# Nanobody mutations against a Chryseobacterium nuclear transport factor 2 family protein

Target sequence: MKNADTIMIKSVFADNAILQTITKSDVVKTEKLQNFLSSFSKLSKNDADEKIKFEAINIDGNLASVFTPYEFYYKGKFSHCGANSFQLVKQNNVWKIQYLIDTRRTNCNK

Starting nanobody (VHH), numbered sequentially along the chain: EVQLVESGGGLVQPGGSLRLSCAASGFPVRKYLMSWVRQAPGKGLEWVSYILHLPDMINYADSVKGRFTISRDNSKNTLYLQMNSLRAEDTASYYCARLSILFPNARVWGQGTLVTVSS

Structure prediction before any mutation:
Amino acid sequence: MKNADTIMIKSVFADNAILQTITKSDVVKTEKLQNFLSSFSKLSKNDADEKIKFEAINIDGNLASVFTPYEFYYKGKFSHCGANSFQLVKQNNVWKIQYLIDTRRTNCNK
Amino acid sequence: EVQLVESGGGLVQPGGSLRLSCAASGFPVRKYLMSWVRQAPGKGLEWVSYILHLPDMINYADSVKGRFTISRDNSKNTLYLQMNSLRAEDTASYYCARLSILFPNARVWGQGTLVTVSS
């Protein structure tokens, strides 16, 4: 049985999209899209919550830049925070994620 | 606290229309990637449509393009699926979902609503 979440998430990315994370040691880690998507192949419980702000949204024609600070909670408890930086492209009148880089940290002003 | 409740399913004749609703609580639908997924009897899950505001990211499975329309009403915190020109193969349980791109365990699923397309 196919996982509809994995198919859906793949559909929001451009074919050649780049995914990266800035680690705690300031190293930029690049994730291949297929490896990233495979992490969603298993059913998961609804035991986490992601609270997102849209701090900056800039649009120029078929380009958009979106910056979203977030907080992540696991089983009701604060876990970590960070931000996502998205570069979106519009192709055939459909917006897709071309580039995503995020941070994850525990030193957050709560 | 985060919850999705679908409604609006039922029995309809081929060629008919239905509008599904998904009432959300505990989060604003505007800020998240929202989706409709369906499961026909004895079959696997099939993606139907998604919507994300900022910018407007809307897409449909090929099997429903031109017949189904996803939308949302931010003042009622509700996601909709308008289904027109229904066919027997659209018979399924329809689920509303809040997706997380980065965190699979932050995804939220509703309980589903059954749509039966039959003469």
């Amino acid at each position: 049985m196919k996982n509809a979440d994995t198919i859906m998430i793949k559909s929001v990315f451009a074919d050649n999209a780049i995914l990266q994370t800035i680690t705690k040691s300031d190293v930029v880690k690049t994730e291949k899209l297929q490896n990233f998507l495979s992490s969603f192949s298993k059913l998961s419980k609804n035991d986490a919550d992601e609270k997102i702000k849209f701090e900056a949204i800039n649009i120029d024609g078929n380009l958009a830049s979106v910056f979203t600070p977030y907080e992540f909670y696991y089983k009701g408890k604060f876990s970590h925070c960070g931000a996502n930086s998205f570069q979106l492209v519009k192709q055939n009148n459909v917006w897709k994620i071309q580039y995503l880089i995020d941070t994850r940290r525990t030193n957050c002003n709560k | 606290e985060v919850q999705l409740v679908e409604s609006g399913g039922g029995l309809v004749q081929p060629g008919g229309s239905l509008r599904l609703s998904c009432a959300a609580s505990g989060f604003p639908v505007r800020k998240y990637l929202m989706s409709w997924v369906r499961q026909a009897p004895g079959k696997g899950l099939e993606w139907v449509s998604y919507i994300l505001h900022l910018p407007d990211m809307i897409n449909y499975a090929d099997s429903v393009k031109g017949r189904f329309t996803i939308s949302r009403d931010n003042s009622k915190n509700t996601l909709y699926l308008q289904m027109n020109s229904l066919r027997a193969e659209d018979t399924a349980s329809y689920y509303c979902a809040r997706l997380s791109i980065l965190f699979p365990n932050a995804r939220v699923w509703g309980q589903g609503t059954l749509v039966t397309v039959s003469s």

All structures and binding effects here are computed predictions that experiments would have to confirm.

## Round 1

Tyr32Arg + Tyr50Trp leaves computed binding about level. In CDR1, Arg32 keeps the tyrosine's contacts with target Glu50 and Ile52 and adds a salt bridge to Glu50. In CDR2, Trp50 still hydrogen-bonds to the backbone of target Ser11, but packs against Ser11 in place of Met8. Gains and losses may cancel, and the starting design remains the current lead.

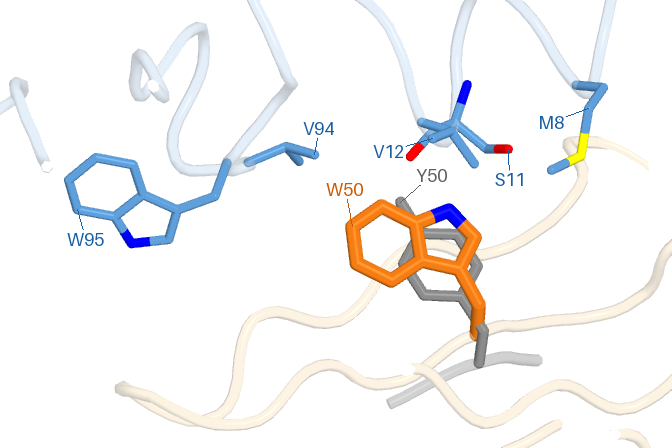
Tyr50Trp near target Met8, Ser11 and Val12, with the old side chain gray, the new one orange and target residues blue. Dashes in these pictures mark polar contacts in a single prediction; only those that persist from model to model count as bonds in the text.

## Round 2

Arg107Leu is predicted to impair binding severely. The CDR3 arginine forms a salt bridge with target Asp5 and rests against Phe40, whereas the mutant cannot be placed reliably on the target. Leucine cannot pair with a carboxylate, so the lost charge is a likely cause.

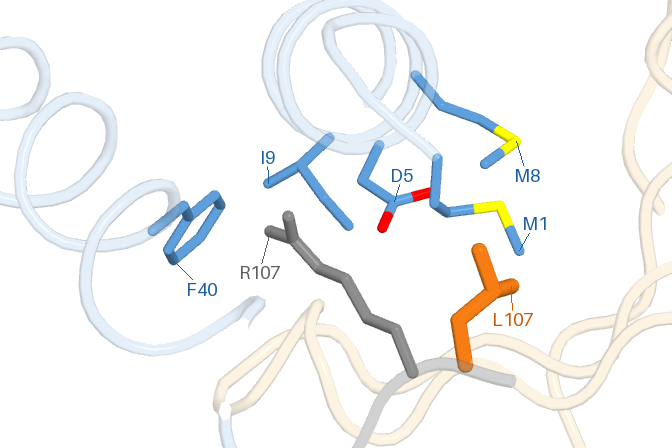
Arg107Leu near target Asp5 and Phe40.

## Round 3

With Lys31Phe + Phe103Tyr, computed binding goes up, and the pair enters the current lead. In CDR1, Lys31 touches target Phe54, while Phe31 also covers Ile52 and Glu55. In CDR3, Tyr103 occupies the same site as the phenylalanine, among target Glu50, Tyr70, Phe72, His80 and Arg104, and adds hydrogen bonds to Tyr70 and His80. Either the broader packing or the new hydroxyl could contribute.

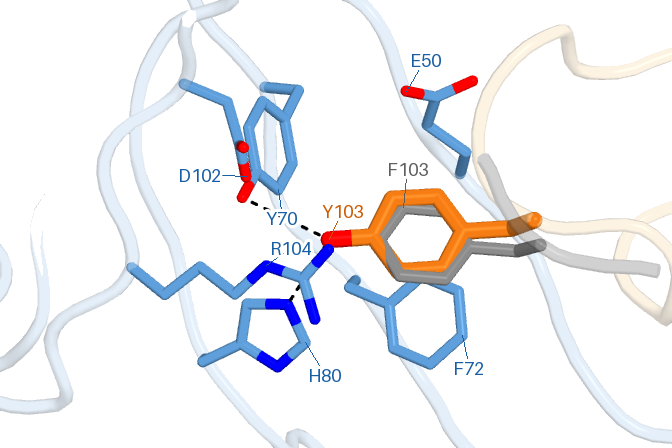
Phe103Tyr among target Glu50, Tyr70, Phe72, His80 and Arg104.

## Round 4

Pro104Val + Asn105Trp gives a far poorer predicted binder. In the current lead, Pro104 lies against target Phe40, and Asn105 hydrogen-bonds to Asp47 and pairs backbones with Asp47 and Ala48. No trustworthy pose emerges for the mutant. Removing the rigid proline or inserting a bulky indole may distort this stretch of CDR3.

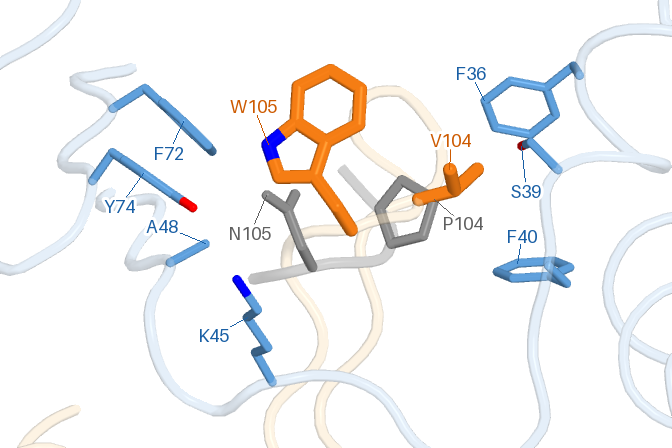
Pro104Val + Asn105Trp near target Phe40 and Ala48.

## Round 5

Computed binding goes down sharply with Ser35Lys + Met57Phe. Binder Ser35 only grazes target Met8, while the flexible Met57 of CDR2 fits against target Leu88 and Trp95. A long charged side chain or a rigid ring might crowd these sites, but the mutant's placement is too uncertain to tell.

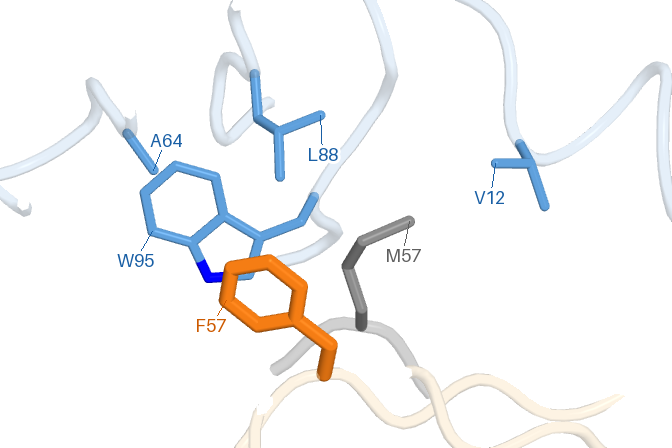
Met57Phe near target Leu88 and Trp95.

## Round 6

His53Phe is predicted to improve binding and joins the current lead. This CDR2 position gives up a hydrogen bond to target Glu55 and instead packs against Val66, Phe86 and Leu88. Covering these nonpolar strand residues with a hydrophobic ring probably outweighs the lost polar contact. Nearby, binder Asp56 gains a hydrogen bond to target Trp95.

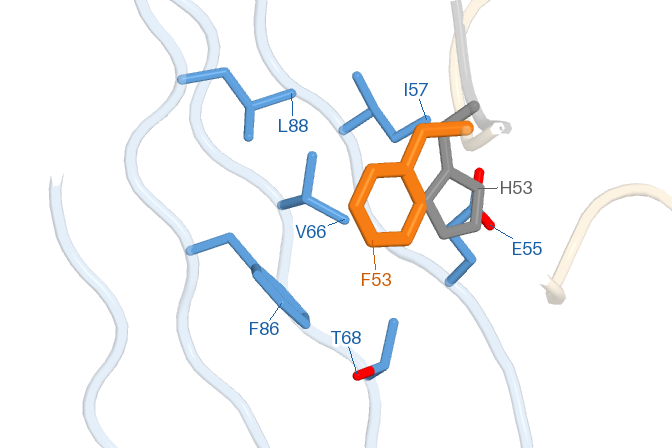
His53Phe near target Glu55, Val66, Phe86 and Leu88.

## Round 7

Pro104Leu makes a poorer predicted binder. Leucine keeps the proline's contact with target Phe40 and also reaches Ser39, so local packing does not explain the decline. Proline's restricted backbone may help shape CDR3, which would also fit Round 4.

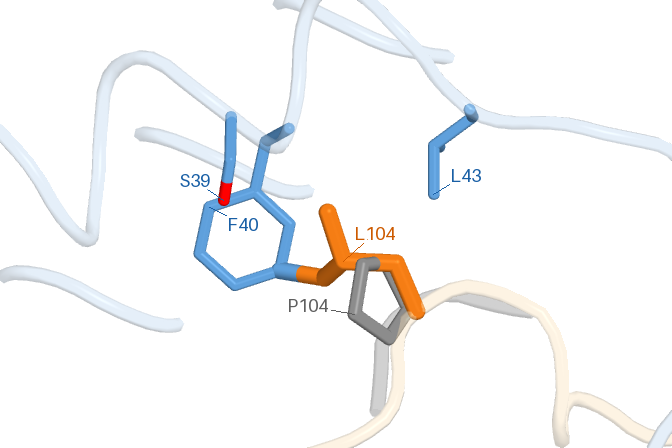
Pro104Leu near target Ser39 and Phe40.

## Round 8

For Phe53Tyr + Asp56Tyr, computed binding goes down steeply. Tyr53 stays against target Val66 and Phe86 but exchanges Leu88 for Phe54. Asp56 has a salt bridge to target Lys90 and a hydrogen bond to Trp95, whereas Tyr56 merely brushes Ile59 and Trp95. Both the lost polar contacts and a hydroxyl in a hydrophobic site are plausible costs.

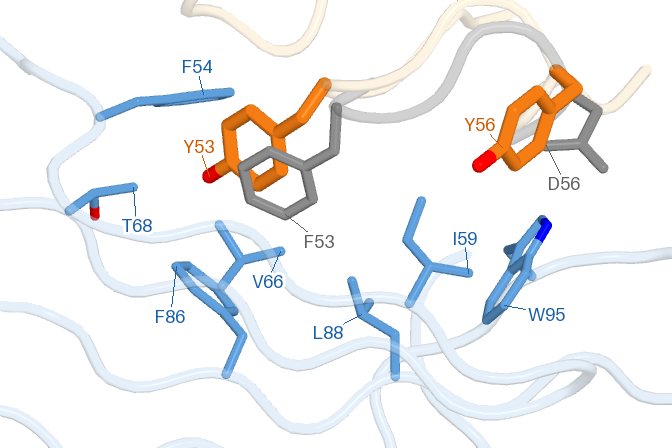
Phe53Tyr + Asp56Tyr near target Ile59, Val66, Phe86, Leu88 and Trp95.

## Round 9

Tyr103His + Ala106Ser is predicted to impair binding greatly. His103 keeps a hydrogen bond to target His80, adds one to Glu50 and still packs among the aromatic residues. Ser106 retains the alanine's contact with target Ala48 but loses Asp49. The contacts hardly account for so large a drop, although the smaller, more polar imidazole may fill its site less well.

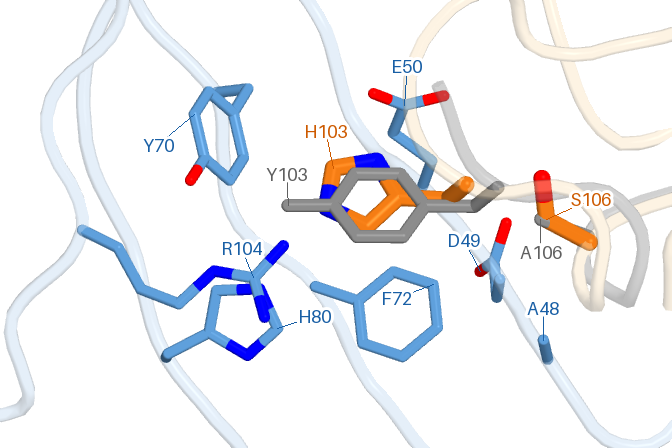
Tyr103His + Ala106Ser near target Ala48, Asp49, Glu50, Phe72 and His80.

## Round 10

Tyr103His + Asn105Glu yields a much poorer predicted binder. His103 sits as in Round 9. Glu105 lies against target Leu43, Ala48 and Phe72, without the asparagine's hydrogen bonds to Asp47 and Ala48. A carboxylate may be unwelcome among these nonpolar groups and near an acidic residue, but its effect cannot be separated from the histidine's.

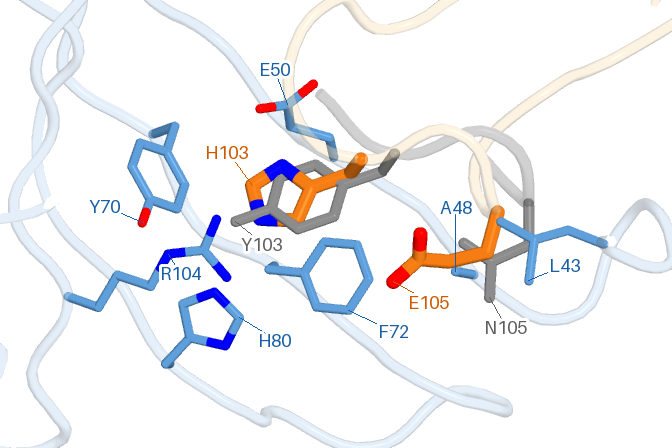
Tyr103His + Asn105Glu near target Leu43, Ala48, Glu50, Phe72 and His80.

## Round 11

Computed binding goes down with Arg30Ser + Phe53His. Position 30 in CDR1 is peripheral, with arginine skimming target Glu55 and serine skimming Phe54. His53 makes no consistent contact, leaving the phenylalanine's site on target Val66, Phe86 and Leu88. That loss agrees with Round 6, though the serine may also contribute.

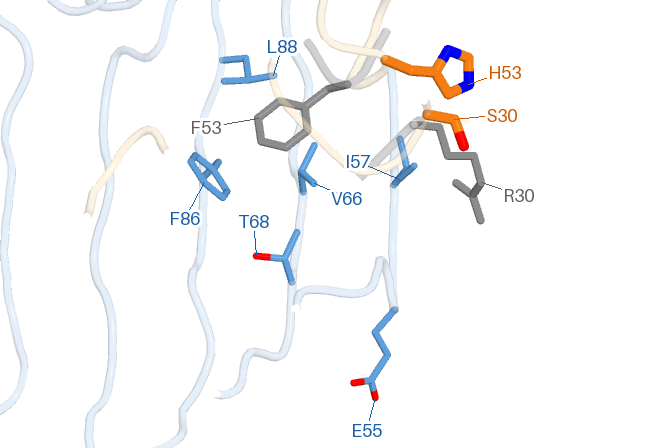
Arg30Ser + Phe53His near target Glu55, Val66, Phe86 and Leu88.

## Round 12

Arg30Ser alone is predicted to impair binding, so Round 11 cannot be attributed to His53 only. Neither arginine nor serine makes much contact, but arginine may offer electrostatic attraction to target Glu55. Binder Phe31 also shifts from target Glu55 to Lys53, and binder Leu54 loses target Ile57, so the effect could be indirect.

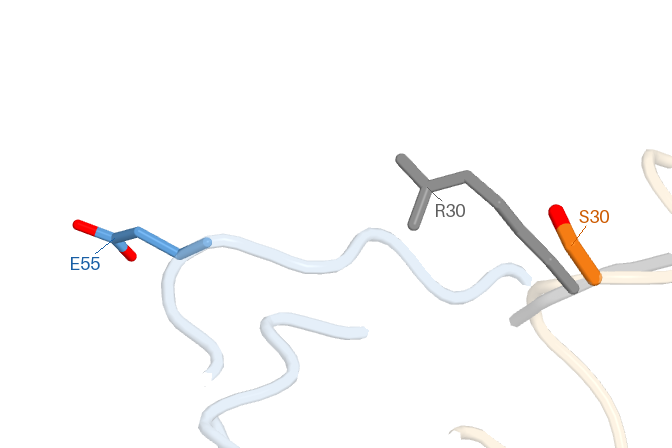
Arg30Ser near target Glu55.

## Round 13

Ile101Leu + Tyr103Glu is a far poorer predicted binder. In CDR3, Ile101 meets target Phe13, Phe86 and Ile97, while the differently branched leucine keeps only Phe86. Glu103 touches only target Phe72, losing Glu50 and the hydrogen bond to His80. Reduced packing at both sites probably matters, and the new carboxylate may be repelled by target Glu50.

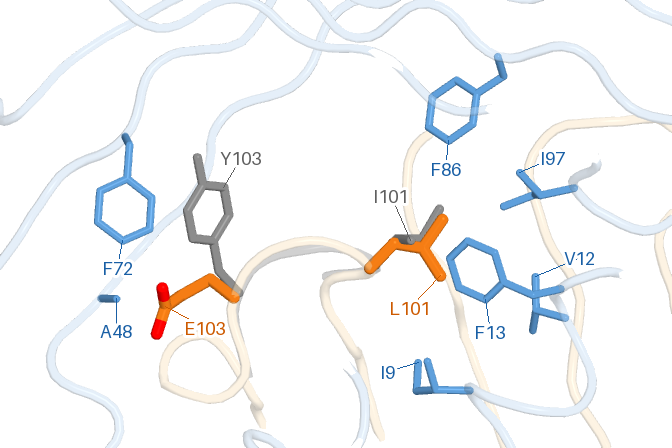
Ile101Leu + Tyr103Glu near target Phe13, Phe72, Phe86 and Ile97.

## Round 14

With Phe31Asn + Ile101Val, computed binding goes down. Asn31 keeps contact with target Ile52 and hydrogen-bonds to its backbone, but gives up Phe54 and Glu55. The shorter Val101 reaches target Phe13 but no longer Phe86 or Ile97. Each mutation removes nonpolar surface, for which the new hydrogen bond apparently does not compensate.

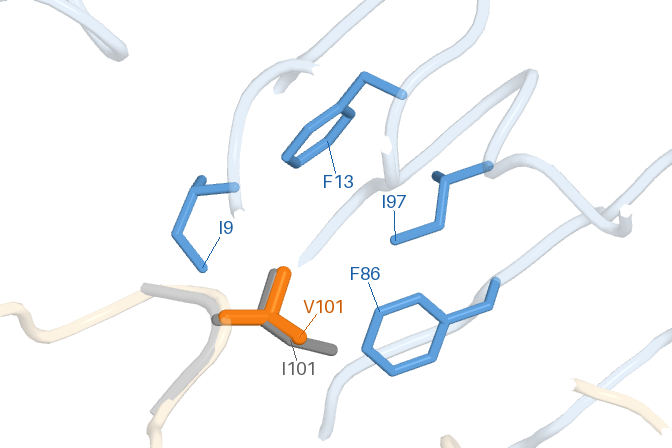
Ile101Val near target Phe13, Phe86 and Ile97.

## Round 15

Tyr103His + Asn105Gln is predicted to impair binding heavily. His103 again hydrogen-bonds to target Glu50 and His80. Gln105 replaces the asparagine's bonds to target Asp47 and Ala48 with a backbone hydrogen bond to Ser44, suggesting that even a slightly longer amide disturbs the pairing. His103 is shared with Rounds 9 and 10 and may be a common cause, but it is never tested alone.

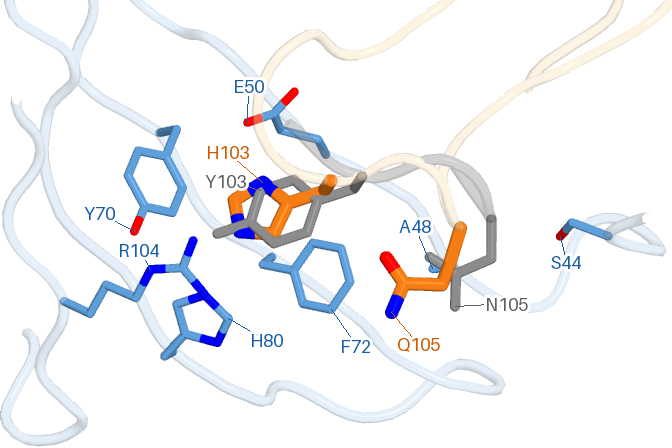
Tyr103His + Asn105Gln near target Ser44, Ala48, Glu50 and His80.

## Round 16

Leu52Phe + Leu99His gives a better predicted binder, which becomes the current lead. Like the leucines they replace, Phe52 in CDR2 only grazes target Val12, and His99 in CDR3 packs against target Met8. These contacts do not explain the gain. The loops may settle differently, since binder Phe31, Phe53 and Leu54 pick up target Lys53, Phe54 and Ala64, respectively, although other contacts lapse.

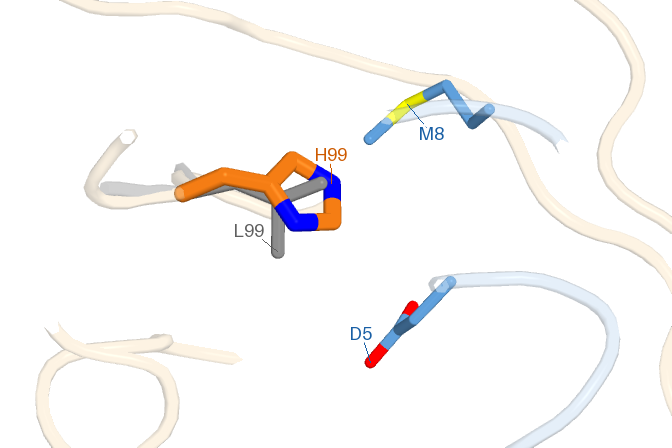
Leu99His near target Asp5 and Met8.

## Round 17

Computed binding goes down a long way with Leu33Trp + Pro104Tyr. In CDR1, Trp33 touches target Met8 and Val12 as leucine does, but binder Tyr50 loses Met8 and Phe31 loses target Ile52 and Lys53, possibly through crowding. Tyr104 leaves the proline's site on target Ser39 and Phe40 for Ser38. Either large ring could be responsible.

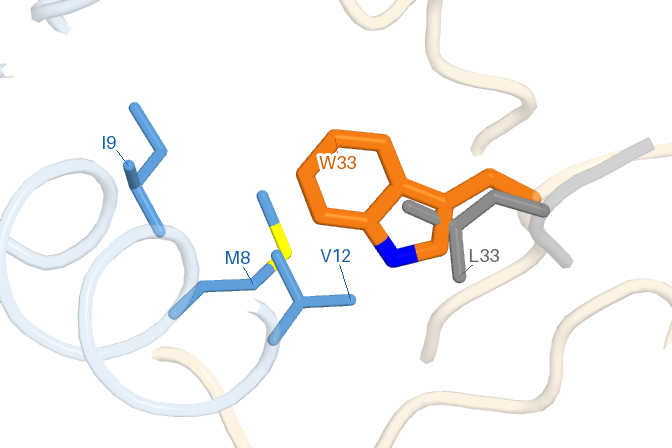
Leu33Trp near target Met8 and Val12.

## Round 18

Tyr103Phe leaves predicted binding essentially unchanged, and the current lead keeps its tyrosine. Phenylalanine packs in the same site without the hydrogen bonds to target Tyr70 and His80. The ring therefore seems to matter more than the hydroxyl. This points to Lys31Phe as the main contributor in Round 3, although the surrounding sequence has since changed.

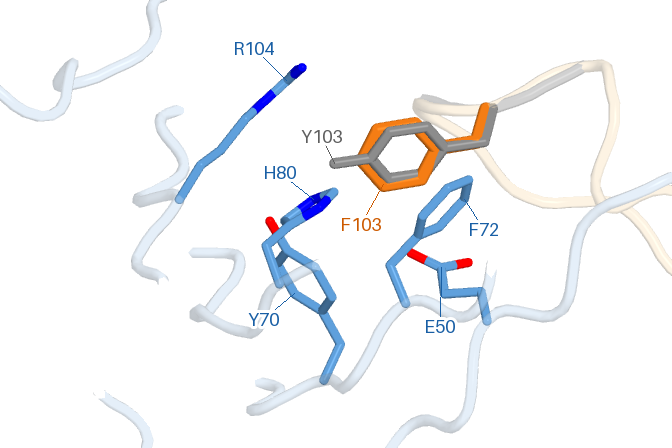
Tyr103Phe among target Glu50, Tyr70, Phe72, His80 and Arg104.

## Round 19

His99Tyr + Ala106Ile makes a much poorer predicted binder. Tyr99 extends beyond target Met8 to Ile9 and hydrogen-bonds to Asp5, while Ile106 keeps target Ala48 and trades Asp49 for Phe72. Binder Asn105 meanwhile loses its hydrogen bonds to target Asp47. The added bulk may displace CDR3 at a cost greater than the new contacts repay.

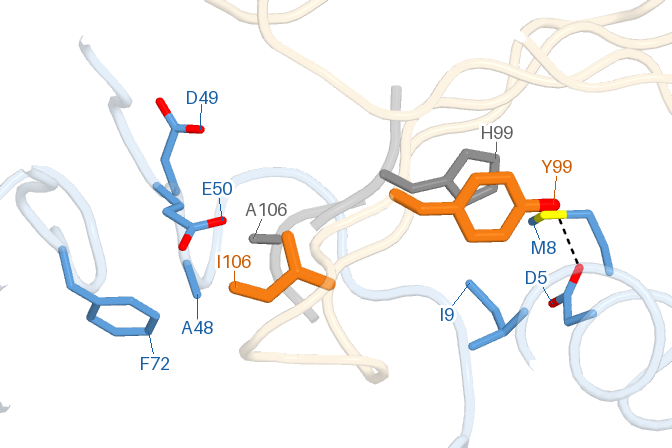
His99Tyr + Ala106Ile near target Asp5, Met8, Ile9, Ala48, Asp49 and Phe72.

## Final design and what the predictions favor

The best design overall is that of Round 16, carrying Lys31Phe + Leu52Phe + His53Phe + Leu99His + Phe103Tyr. It is a far better predicted binder than the start, with a confidently modelled interface.

Final sequence: EVQLVESGGGLVQPGGSLRLSCAASGFPVRFYLMSWVRQAPGKGLEWVSYIFFLPDMINYADSVKGRFTISRDNSKNTLYLQMNSLRAEDTASYYCARHSILYPNARVWGQGTLVTVSS

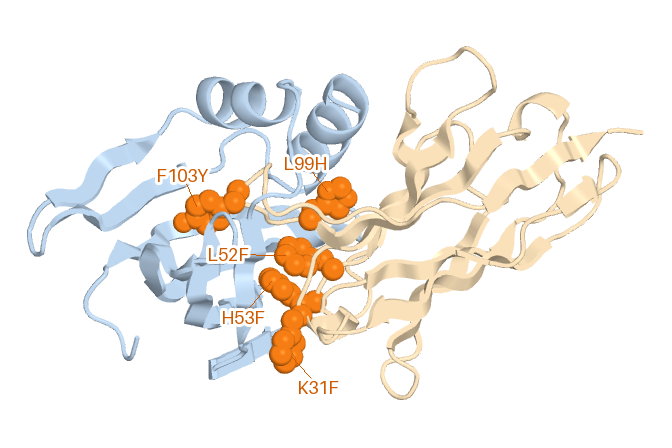
The final complex, with the target pale blue, the binder pale orange and side chains that differ from the start as orange spheres.

The predictions favor well-fitted hydrophobic side chains on the target's nonpolar surfaces. The clearest case is binder Phe53 against target Val66, Phe86 and Leu88. With less direct evidence, they also favor Phe31 over target Ile52 and Phe54, Ile101 against target Phe13 and Ile97, and either tyrosine or phenylalanine at binder position 103, beside target Phe72 and His80. Binder Leu33, Tyr50 and His99 cover target Met8, and Leu54 and Met57 cover target Leu88 and Trp95. Binder Phe52 and His99 are supported only as a pair.

Around this packing, the predictions favor keeping binder Arg107 opposite target Asp5, Arg30 near target Glu55, and the compact Pro104, Asn105 and Ala106 segment that follows target Phe40, Asp47 and Ala48. They argue against removing those arginines or the proline and, from paired mutations only, against enlarging binder positions 105 and 106, replacing Asp56, or putting histidine or glutamate at 103. Extra hydrogen bonds or contacts offer little predicted benefit when they displace existing packing or backbone pairing.